# A minibinder on a lipocalin-like surface

The starting design is a 64-residue minibinder whose three helices rest against a lipocalin-like domain-containing protein.

Target sequence: MKSTYLAMAVLGTAVATMAATPPTDFSGIWEFDAAQSKNVGMMGQAKITTTITQSKTEVIVDDASVFNGEAGQQHTVYDLEGKPTPNTLVMAGPATARSHWDGTRLVTEWESAGSIAGTTVKRTETRYLSADGRTMFVESSRAGREPMVMVFDREK

Starting binder: MDLEDYEDQASLLLDFFFSADGKKKATEEEVKKKMSEFVKYYKTPKAREAAKKVAEKLLKRQSQ

The two are predicted to dock like this:
Amino acid sequence: MKSTYLAMAVLGTAVATMAATPPTDFSGIWEFDAAQSKNVGMMGQAKITTTITQSKTEVIVDDASVFNGEAGQQHTVYDLEGKPTPNTLVMAGPATARSHWDGTRLVTEWESAGSIAGTTVKRTETRYLSADGRTMFVESSRAGREPMVMVFDREK
Amino acid sequence: MDLEDYEDQASLLLDFFFSADGKKKATEEEVKKKMSEFVKYYKTPKAREAAKKVAEKLLKRQSQ
């Protein structure tokens, strides 16, 4: 009297799942085009060079800015697989970027602590390219407001 | 623009021109200069109020 077991212990080979190729590649060196930008206010007087390094899982954005002869810089990191990414911004301090693809557009929700303890500030950023890939658009908006649109031209 | 819009624009300006990596802090003089340029650009009472609030927030955070 023996029970027959069909339990096959297949140690599943964990196929290392390679990240899917992102629908858009933002890599490059970009120059801010204030004349084509919208609602940028005073930032329209700045010269901004944006260097983007992108992998299958990450976008790294390095901004080099000059305004009134004074140089500045900003560094931001985005995860392309939906994970939250910690960042540190000058005004917001610790800030979390959560990104997802809407077709070929990278939509990022930024979240940081508000001015009043226990509150949060949230912003939506949308990054995308023109059809020929030589222009990048970065839209920033709050609900019910017309977005700021920063336009960048590919240098190389 | 309402006050919140001005605060957003002032904050954006500071985010691009000062480092947050903790190795270099903006001095009070540098922040006030940048906010003075902001106020000269927009020229409204709300812009002046926003610049003041934003500058105080940054300098307070850096003093911690």

The first helix opens with acidic residues facing the target's Arg123, Arg142 and Arg145, then lays leucines and phenylalanines against the target's Met42, Met43 and neighbouring strands. The second helix covers the target's Gly41 to Gln45 and approaches its Phe67 to Glu70. The third leans on the target's Val90 and Met91.

All structures and binding effects here are computed predictions, not measurements. Each trial edits the incumbent, the best design so far, and is compared with it. Residues being replaced always belong to the binder, and the partners they touch to the target.

## The first helix and its neighbours

Problem 1. Is predicted binding gained or reduced with asparagine in place of Asp5, histidine in place of Phe17 and isoleucine in place of Glu37? Asp5 forms a salt bridge with Arg145, and Phe17 packs against Met43, Ser65, Val66 and Phe67. Glu37 touches Phe67 and hydrogen-bonds to Asn68, close to the like-charged Glu70.

Solution. Reduced. Asn5 only grazes Arg145, His17 turns to Glu70, and Ile37 rests on Phe67 and Asn68. Lost charge pairing and hydrophobic cover are plausible costs, but this trial cannot separate them.

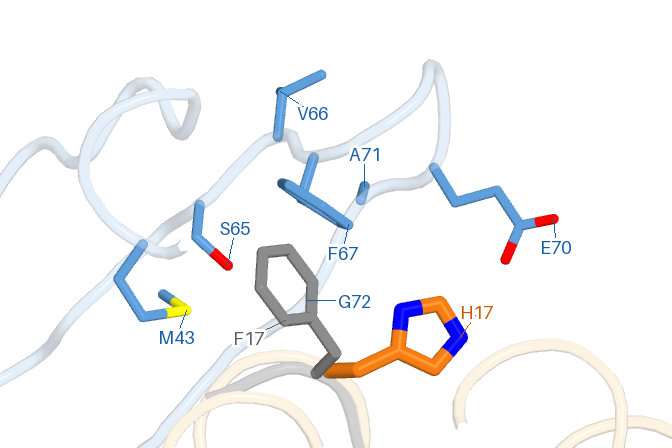
Histidine in place of Phe17 near the target's Met43, Phe67 and Glu70, with the old side chain gray, the new one orange and target residues blue. Throughout, dashed lines are the polar contacts of just the one model drawn; some don't hold up in repeat predictions, and the text doesn't count them.

Problem 2. Suppose we introduce arginine in place of Phe16, glycine in place of Glu37 and leucine in place of Arg61. Phe16 sits among Met43, Ile48, Asp63 and Met150, Glu37 bonds to Asn68, and Arg61 hydrogen-bonds to the backbone of Val90 and Met91. What happens to binding?

Solution. Predicted binding decreases sharply. Arg16 keeps Met43 and forms a salt bridge with Asp63, but Gly37 and Leu61 hardly reach the target. Glycine also tends to weaken helices, though no single edit can be blamed.

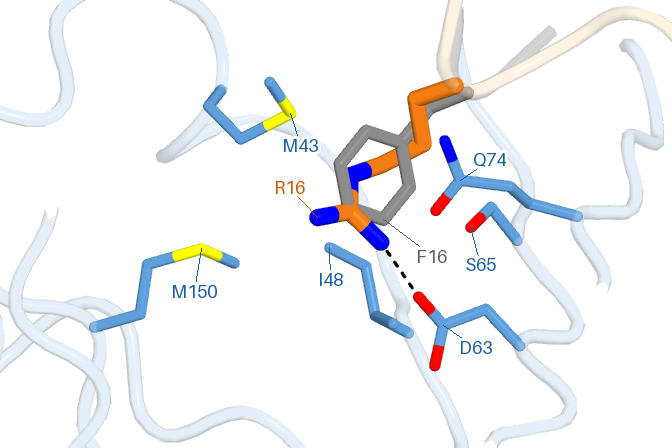
Arginine in place of Phe16, with the target's Met43, Ile48, Asp63 and Met150.

Problem 3. If we introduced only methionine in place of Phe17, whose ring lies against Met43 and Ser65 through Phe67, should we expect the binder to improve?

Solution. Yes, improvement is expected, and this design becomes the incumbent. Met17 keeps Phe67 and reaches Glu70 and Ala71, while the binder's Leu13 also gains contact with Phe67. A flexible hydrophobic chain probably follows this strand more easily than a rigid ring.

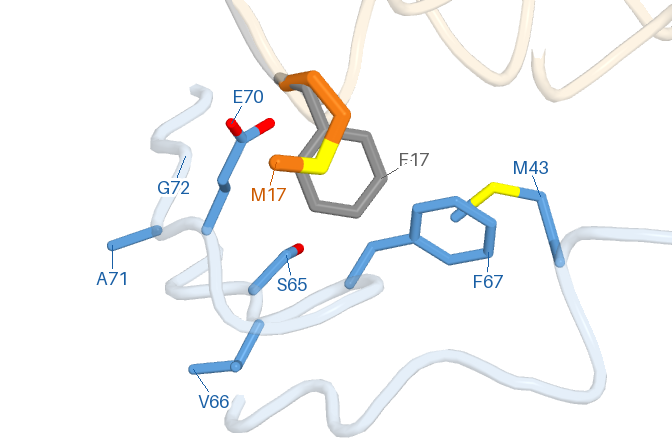
Methionine in place of Phe17, with the target's Met43, Phe67, Glu70 and Ala71.

Problem 4. Does lysine in place of Asp5, which now pairs with Arg142 and Arg145, make the binder less effective in the prediction?

Solution. Yes, far less effective, and no reliable bound arrangement emerges. A positive charge facing these arginines likely turns attraction into repulsion.

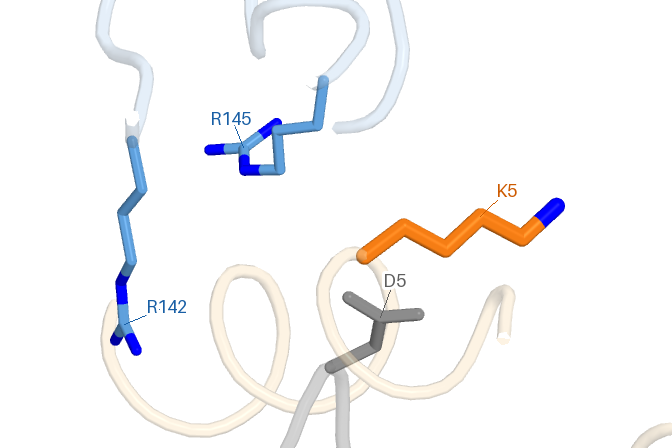
Lysine in place of Asp5, with the target's Arg142 and Arg145.

Problem 5. Is predicted binding gained or reduced with tyrosine in place of Met17, which lies along Phe67, Glu70 and Ala71?

Solution. Greatly reduced. Tyr17 touches Phe67 and Glu70 but misses Ala71, and the binder's Phe16 loses its backbone hydrogen bond to the target's Gln73. A stiff, bulky ring seems to disturb how the helix seats.

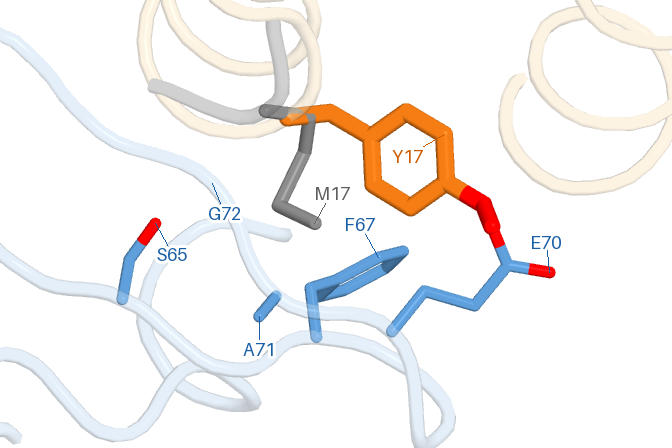
Tyrosine in place of Met17, with the target's Phe67, Glu70 and Ala71.

Problem 6. Glu37 hydrogen-bonds to Asn68 but sits near the negative Glu70. With methionine in place of Glu37, what happens to binding?

Solution. Predicted binding decreases. Met37 packs against Phe67 and Asn68, but the hydrogen bond is gone, and the binder's Met17 leaves the target's Glu70 and Ala71. Relieving the like-charge encounter apparently does not repay these losses.

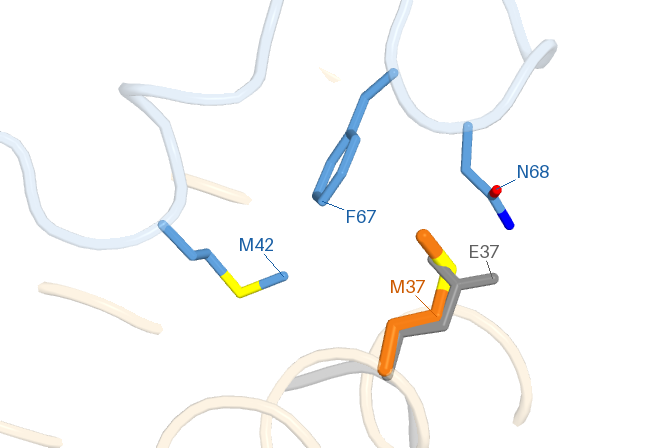
Methionine in place of Glu37, with the target's Met42, Phe67 and Asn68.

Problem 7. If we introduced tyrosine in place of Leu13, which touches Met42, Met43 and Phe67, should we expect improvement?

Solution. No, expect no meaningful change, so the incumbent stays. Tyr13 keeps the same partners, suggesting room for a ring but no net reward.

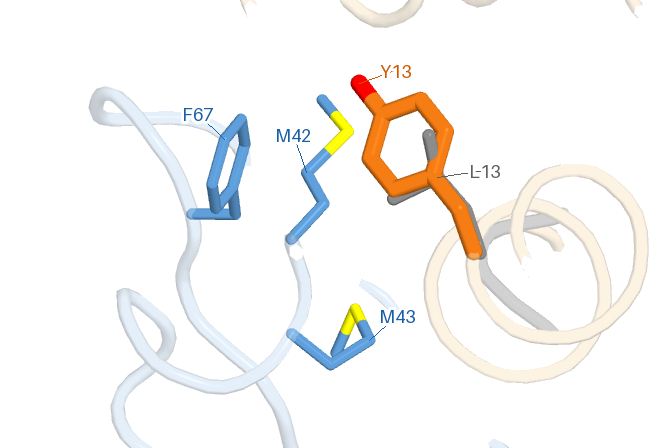
Tyrosine in place of Leu13, with the target's Met42, Met43 and Phe67.

## Around the target's Val90 and Met91

Problem 8. Ala20 rests on Thr88, Leu89 and Val90, and Leu58 on Val90 and Met91. Arg61 now hydrogen-bonds to the backbone of Met91 and Ala92. Do proline in place of Ala20, phenylalanine in place of Leu58 and leucine in place of Arg61 make the binder less effective?

Solution. Yes, it is predicted to be much less effective. Pro20 and Phe58 keep their predecessors' partners, while Leu61 touches Met91 but cannot supply arginine's hydrogen bonds. That may matter, although any of the edits could contribute.

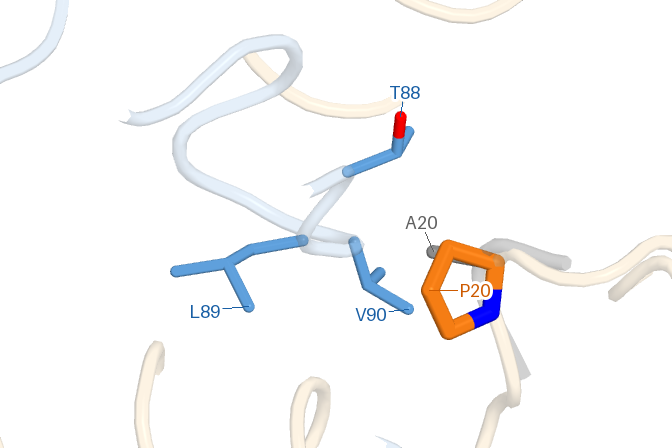
Proline in place of Ala20, with the target's Thr88, Leu89 and Val90.

Problem 9. Is predicted binding gained or reduced with lysine in place of Leu14, leucine in place of Tyr41 and lysine in place of Arg61? Leu14 touches Met91, Tyr41 covers Gly41, Met42 and Gln45, and Arg61 bonds to the backbone of Met91 and Ala92.

Solution. Heavily reduced, with no trustworthy placement of the binder. Putting charge against Met91 and removing the ring over Met42 are both possible causes, and neither is tested alone.

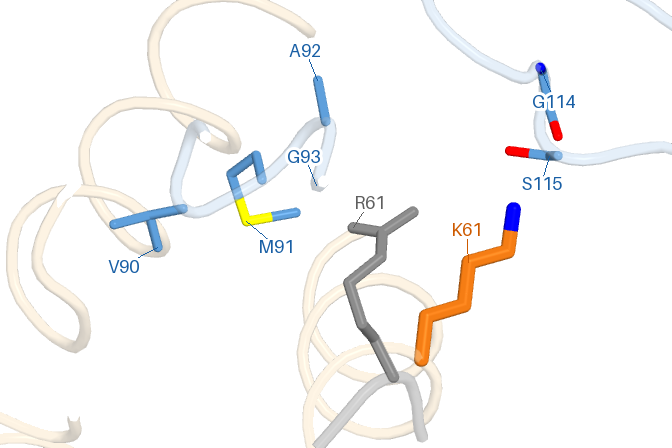
Lysine in place of Arg61, with the variant laid onto the earlier design's pose near the target's Val90, Met91 and Ala92.

Problem 10. Now take tyrosine in place of Glu37, arginine in place of Lys57 and phenylalanine in place of Arg61. Glu37 bonds to Asn68, Lys57 lies against Met91, and Arg61 bonds to the backbone of Met91 and Ala92. What happens to binding?

Solution. Predicted binding falls steeply. Tyr37 gains a hydrogen bond to Glu70, but Arg57 moves to Ser115 and Phe61 lies on Gly93 and Pro94. The new contacts may be poor compensation for loosening the hold on Met91.

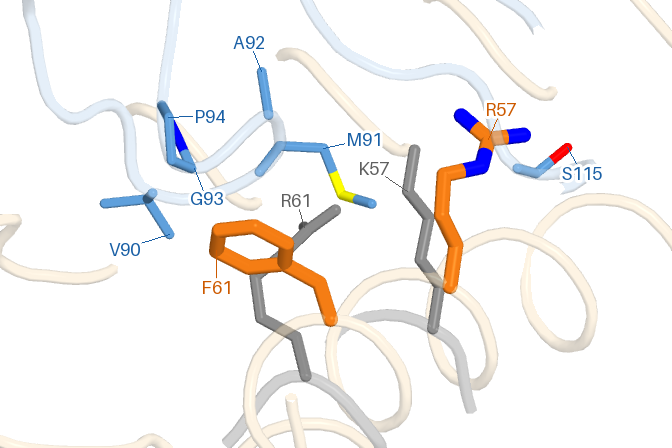
Phenylalanine in place of Arg61 and arginine in place of Lys57, with the target's Met91, Gly93, Pro94 and Ser115.

## The charged edges and the methionine patch

Problem 11. Asp8 pairs with Arg123 and Arg142, Ser11 touches Met91, and Ala20 touches Thr88 through Val90. If we introduced tyrosine in place of Asp8, phenylalanine in place of Ser11 and valine in place of Ala20, should we expect improvement?

Solution. No, expect a large decline. Tyr8 lies against Arg142 without the salt bridges, Phe11 stays on Met91, and Val20 sits between Gln74 and Val90. Lost charge pairing and added bulk could each be responsible.

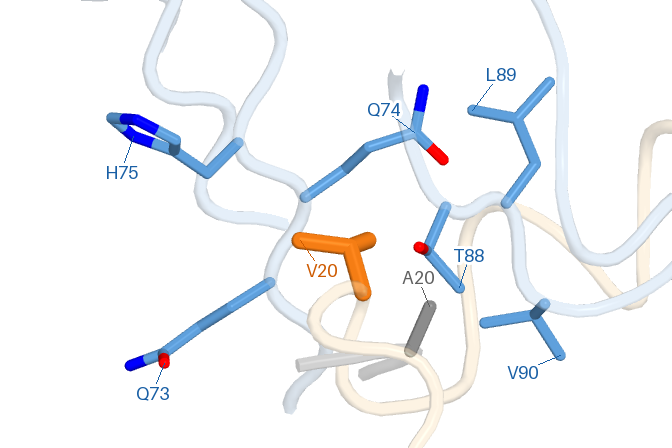
Valine in place of Ala20, with the target's Gln74, Thr88, Leu89 and Val90.

Problem 12. Leu12 packs against Met43 and Met148, Lys33 pairs with Glu70, and Glu37 bonds to Asn68. Do valine in place of Leu12, methionine in place of Lys33 and lysine in place of Glu37 make the binder less effective?

Solution. Yes, the predicted loss is severe, and the complex cannot be modelled with confidence. Valine has less reach and methionine cannot form a salt bridge, but without dependable contacts these explanations remain guesses.

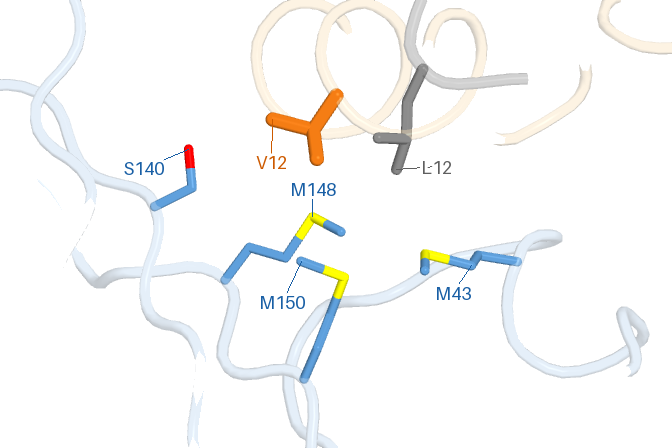
Valine in place of Leu12, with the target's Met43, Met148 and Met150.

Problem 13. Is predicted binding gained or reduced with leucine in place of Glu4, glycine in place of Asp5 and arginine in place of Lys57? Both acids pair with Arg142 and Arg145, and Lys57 touches Met91.

Solution. Reduced. Leu4 and Gly5 merely brush the target, while Arg57 keeps Met91 and adds a hydrogen bond to Ser115. The missing acids are the likeliest cost, consistent with the charge reversal in trial 4.

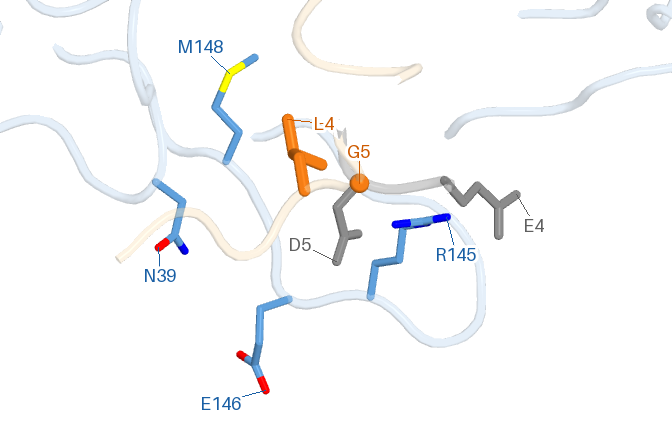
Leucine in place of Glu4 and glycine in place of Asp5, with the old binder laid onto the new pose near the target's Asn39 and Arg145.

Problem 14. Phe38 rests against Met42. With glutamate in place of Phe38, what happens to binding?

Solution. Predicted binding decreases drastically, leaving no convincing docked structure. A charged group is probably a poor neighbour for this methionine, and the ring may also support the binder's own fold.

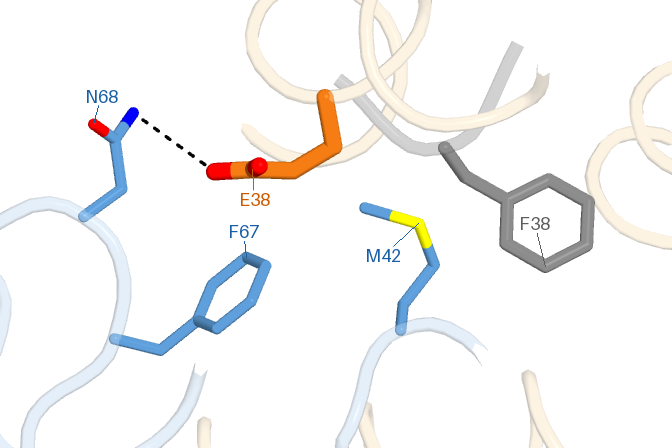
Glutamate in place of Phe38, with the target's Met42, Phe67 and Asn68.

Problem 15. If we introduced alanine in place of Met17, which contacts Phe67, Glu70 and Ala71, should we expect improvement?

Solution. No, expect a steep decline. Ala17 scarcely reaches Ala71 and Gly72, the binder shifts, and its Glu4 and Asp5 lose the target's Arg142. Since rings also fare worse than methionine, this position appears to need both length and flexibility.

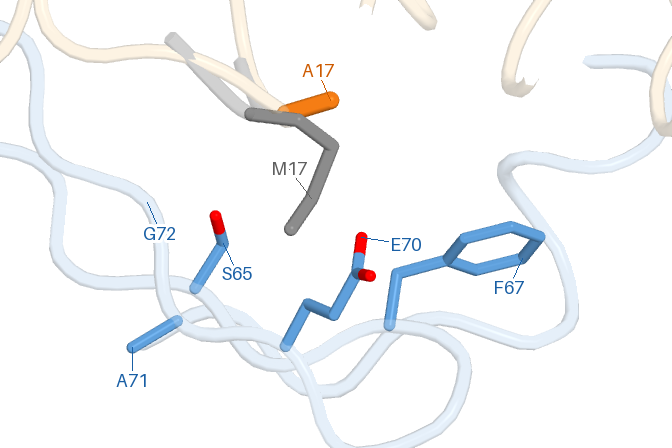
Alanine in place of Met17, with the target's Phe67, Glu70, Ala71 and Gly72.

Problem 16. Does threonine in place of Phe38, the ring against Met42, make the binder less effective?

Solution. Yes, far less effective in the prediction, and its position on the target is uncertain. Threonine is uncharged, so charge need not be the explanation for trial 14. The shared problem is probably the loss of a large hydrophobic side chain.

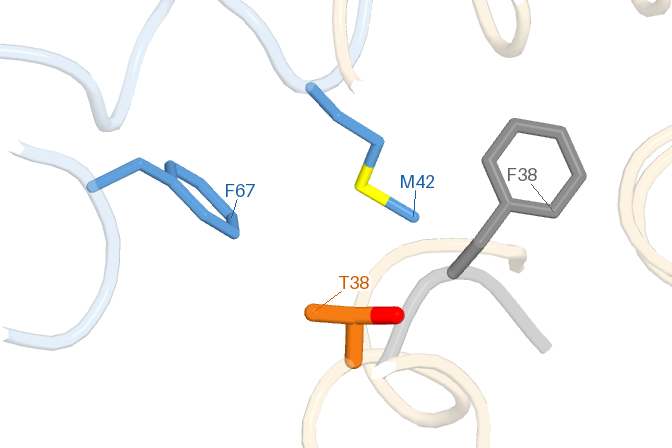
Threonine in place of Phe38, with the target's Met42 and Phe67.

## The third helix and the loop after the first

Problem 17. Is predicted binding gained or reduced with only phenylalanine in place of Leu58, which packs against Val90 and Met91?

Solution. Strongly reduced. Phe58 has the same partners, so the contacts do not explain the result, though the ring may be too bulky. This edit alone could account for the decline in trial 8.

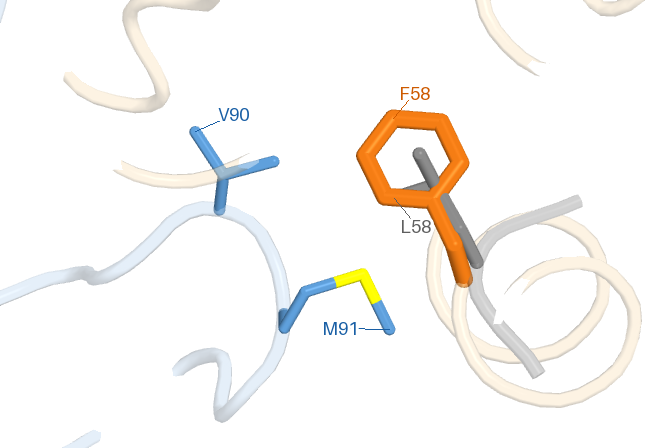
Phenylalanine in place of Leu58, with the target's Val90 and Met91.

Problem 18. Consider arginine in place of Phe16, proline in place of Ala20 and glutamine in place of Gly22. Phe16 sits among Met43, Ile48, Asp63 and Met150, Ala20 touches Thr88 through Val90, and Gly22 has no lasting contact. What happens to binding?

Solution. Predicted binding increases, and the new incumbent carries all three edits along with Met17. Arg16 forms a salt bridge with Asp63 and packs against Met43 and Gln74. Pro20 meets Gln73, and Gln22 takes over Thr88.

Arginine plausibly suits a site that mixes hydrophobic surface with an acid, and proline may steady the loop, but the credit belongs to the combination. Arg16 and Pro20 also appear in trials 2 and 8, a reminder that a losing combination does not rule out its members.

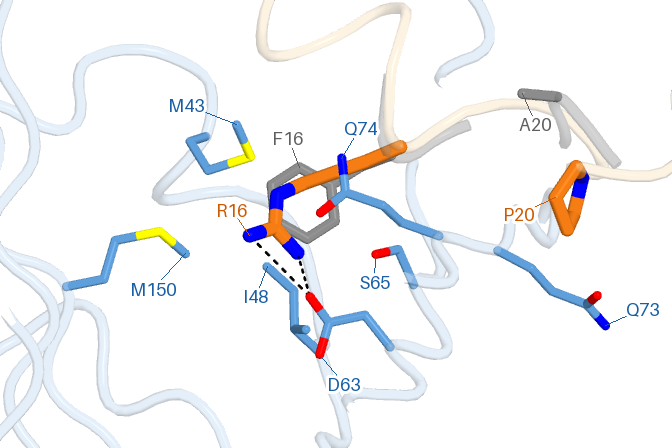
Arginine in place of Phe16 and proline in place of Ala20, with the target's Met43, Asp63, Gln73 and Gln74.

Problem 19. If we introduced alanine in place of Val54, which touches Met91, should we expect improvement?

Solution. No, expect a large decline. Ala54 makes no consistent contact with the target, and the binder's Tyr41 loses the target's Gly41. Valine's extra bulk probably helps enclose Met91 and may brace the binder's helices.

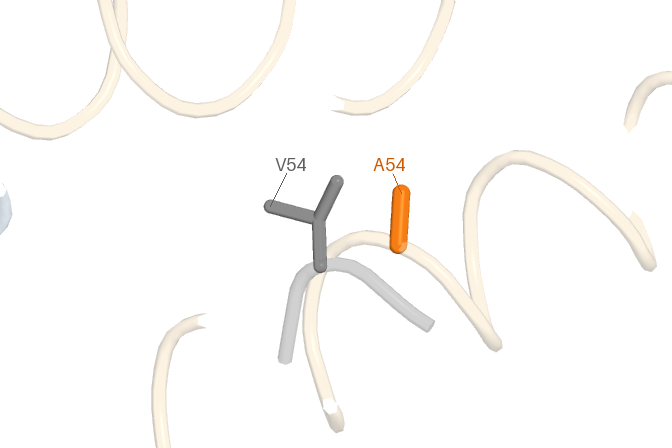
Alanine in place of Val54, with the old binder laid onto the new pose and no target residue close enough to draw.

## The resulting interface

The best design comes from trial 18, with arginine in place of Phe16, methionine in place of Phe17, proline in place of Ala20 and glutamine in place of Gly22. Its interface is modelled with confidence, and it is predicted to bind far better than the start.

Final binder: MDLEDYEDQASLLLDRMFSPDQKKKATEEEVKKKMSEFVKYYKTPKAREAAKKVAEKLLKRQSQ

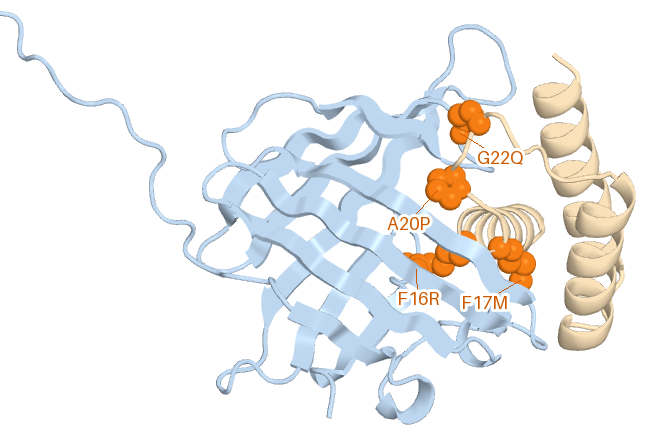
The whole final complex, with the target pale blue, the binder pale orange and side chains that differ from the start as orange spheres.

What does this target want? The predictions favor acids at binder positions 4, 5 and 8, facing the target's Arg123, Arg142 and Arg145, with the clearest evidence at position 5. They favor a large hydrophobic side chain at 38 against the target's Met42, and flexible methionine at 17 against its Phe67. The binder's Leu13 and Tyr41 also cover Met42, and position 13 tolerates tyrosine.

Around the target's Val90 and Met91, the predictions favor keeping the binder's Val54 and Leu58, with Leu14 alongside and Asp15 bonding to the target's backbone. Glutamate at binder position 37, bonded to the target's Asn68, is preferred to methionine. The binder's Arg16, paired with the target's Asp63, is favored together with Pro20 and Gln22.

The predictions argue against a positive charge at binder position 5, a ring or a very short side chain at 17, a small or charged residue at 38, shrinking 54 and enlarging 58.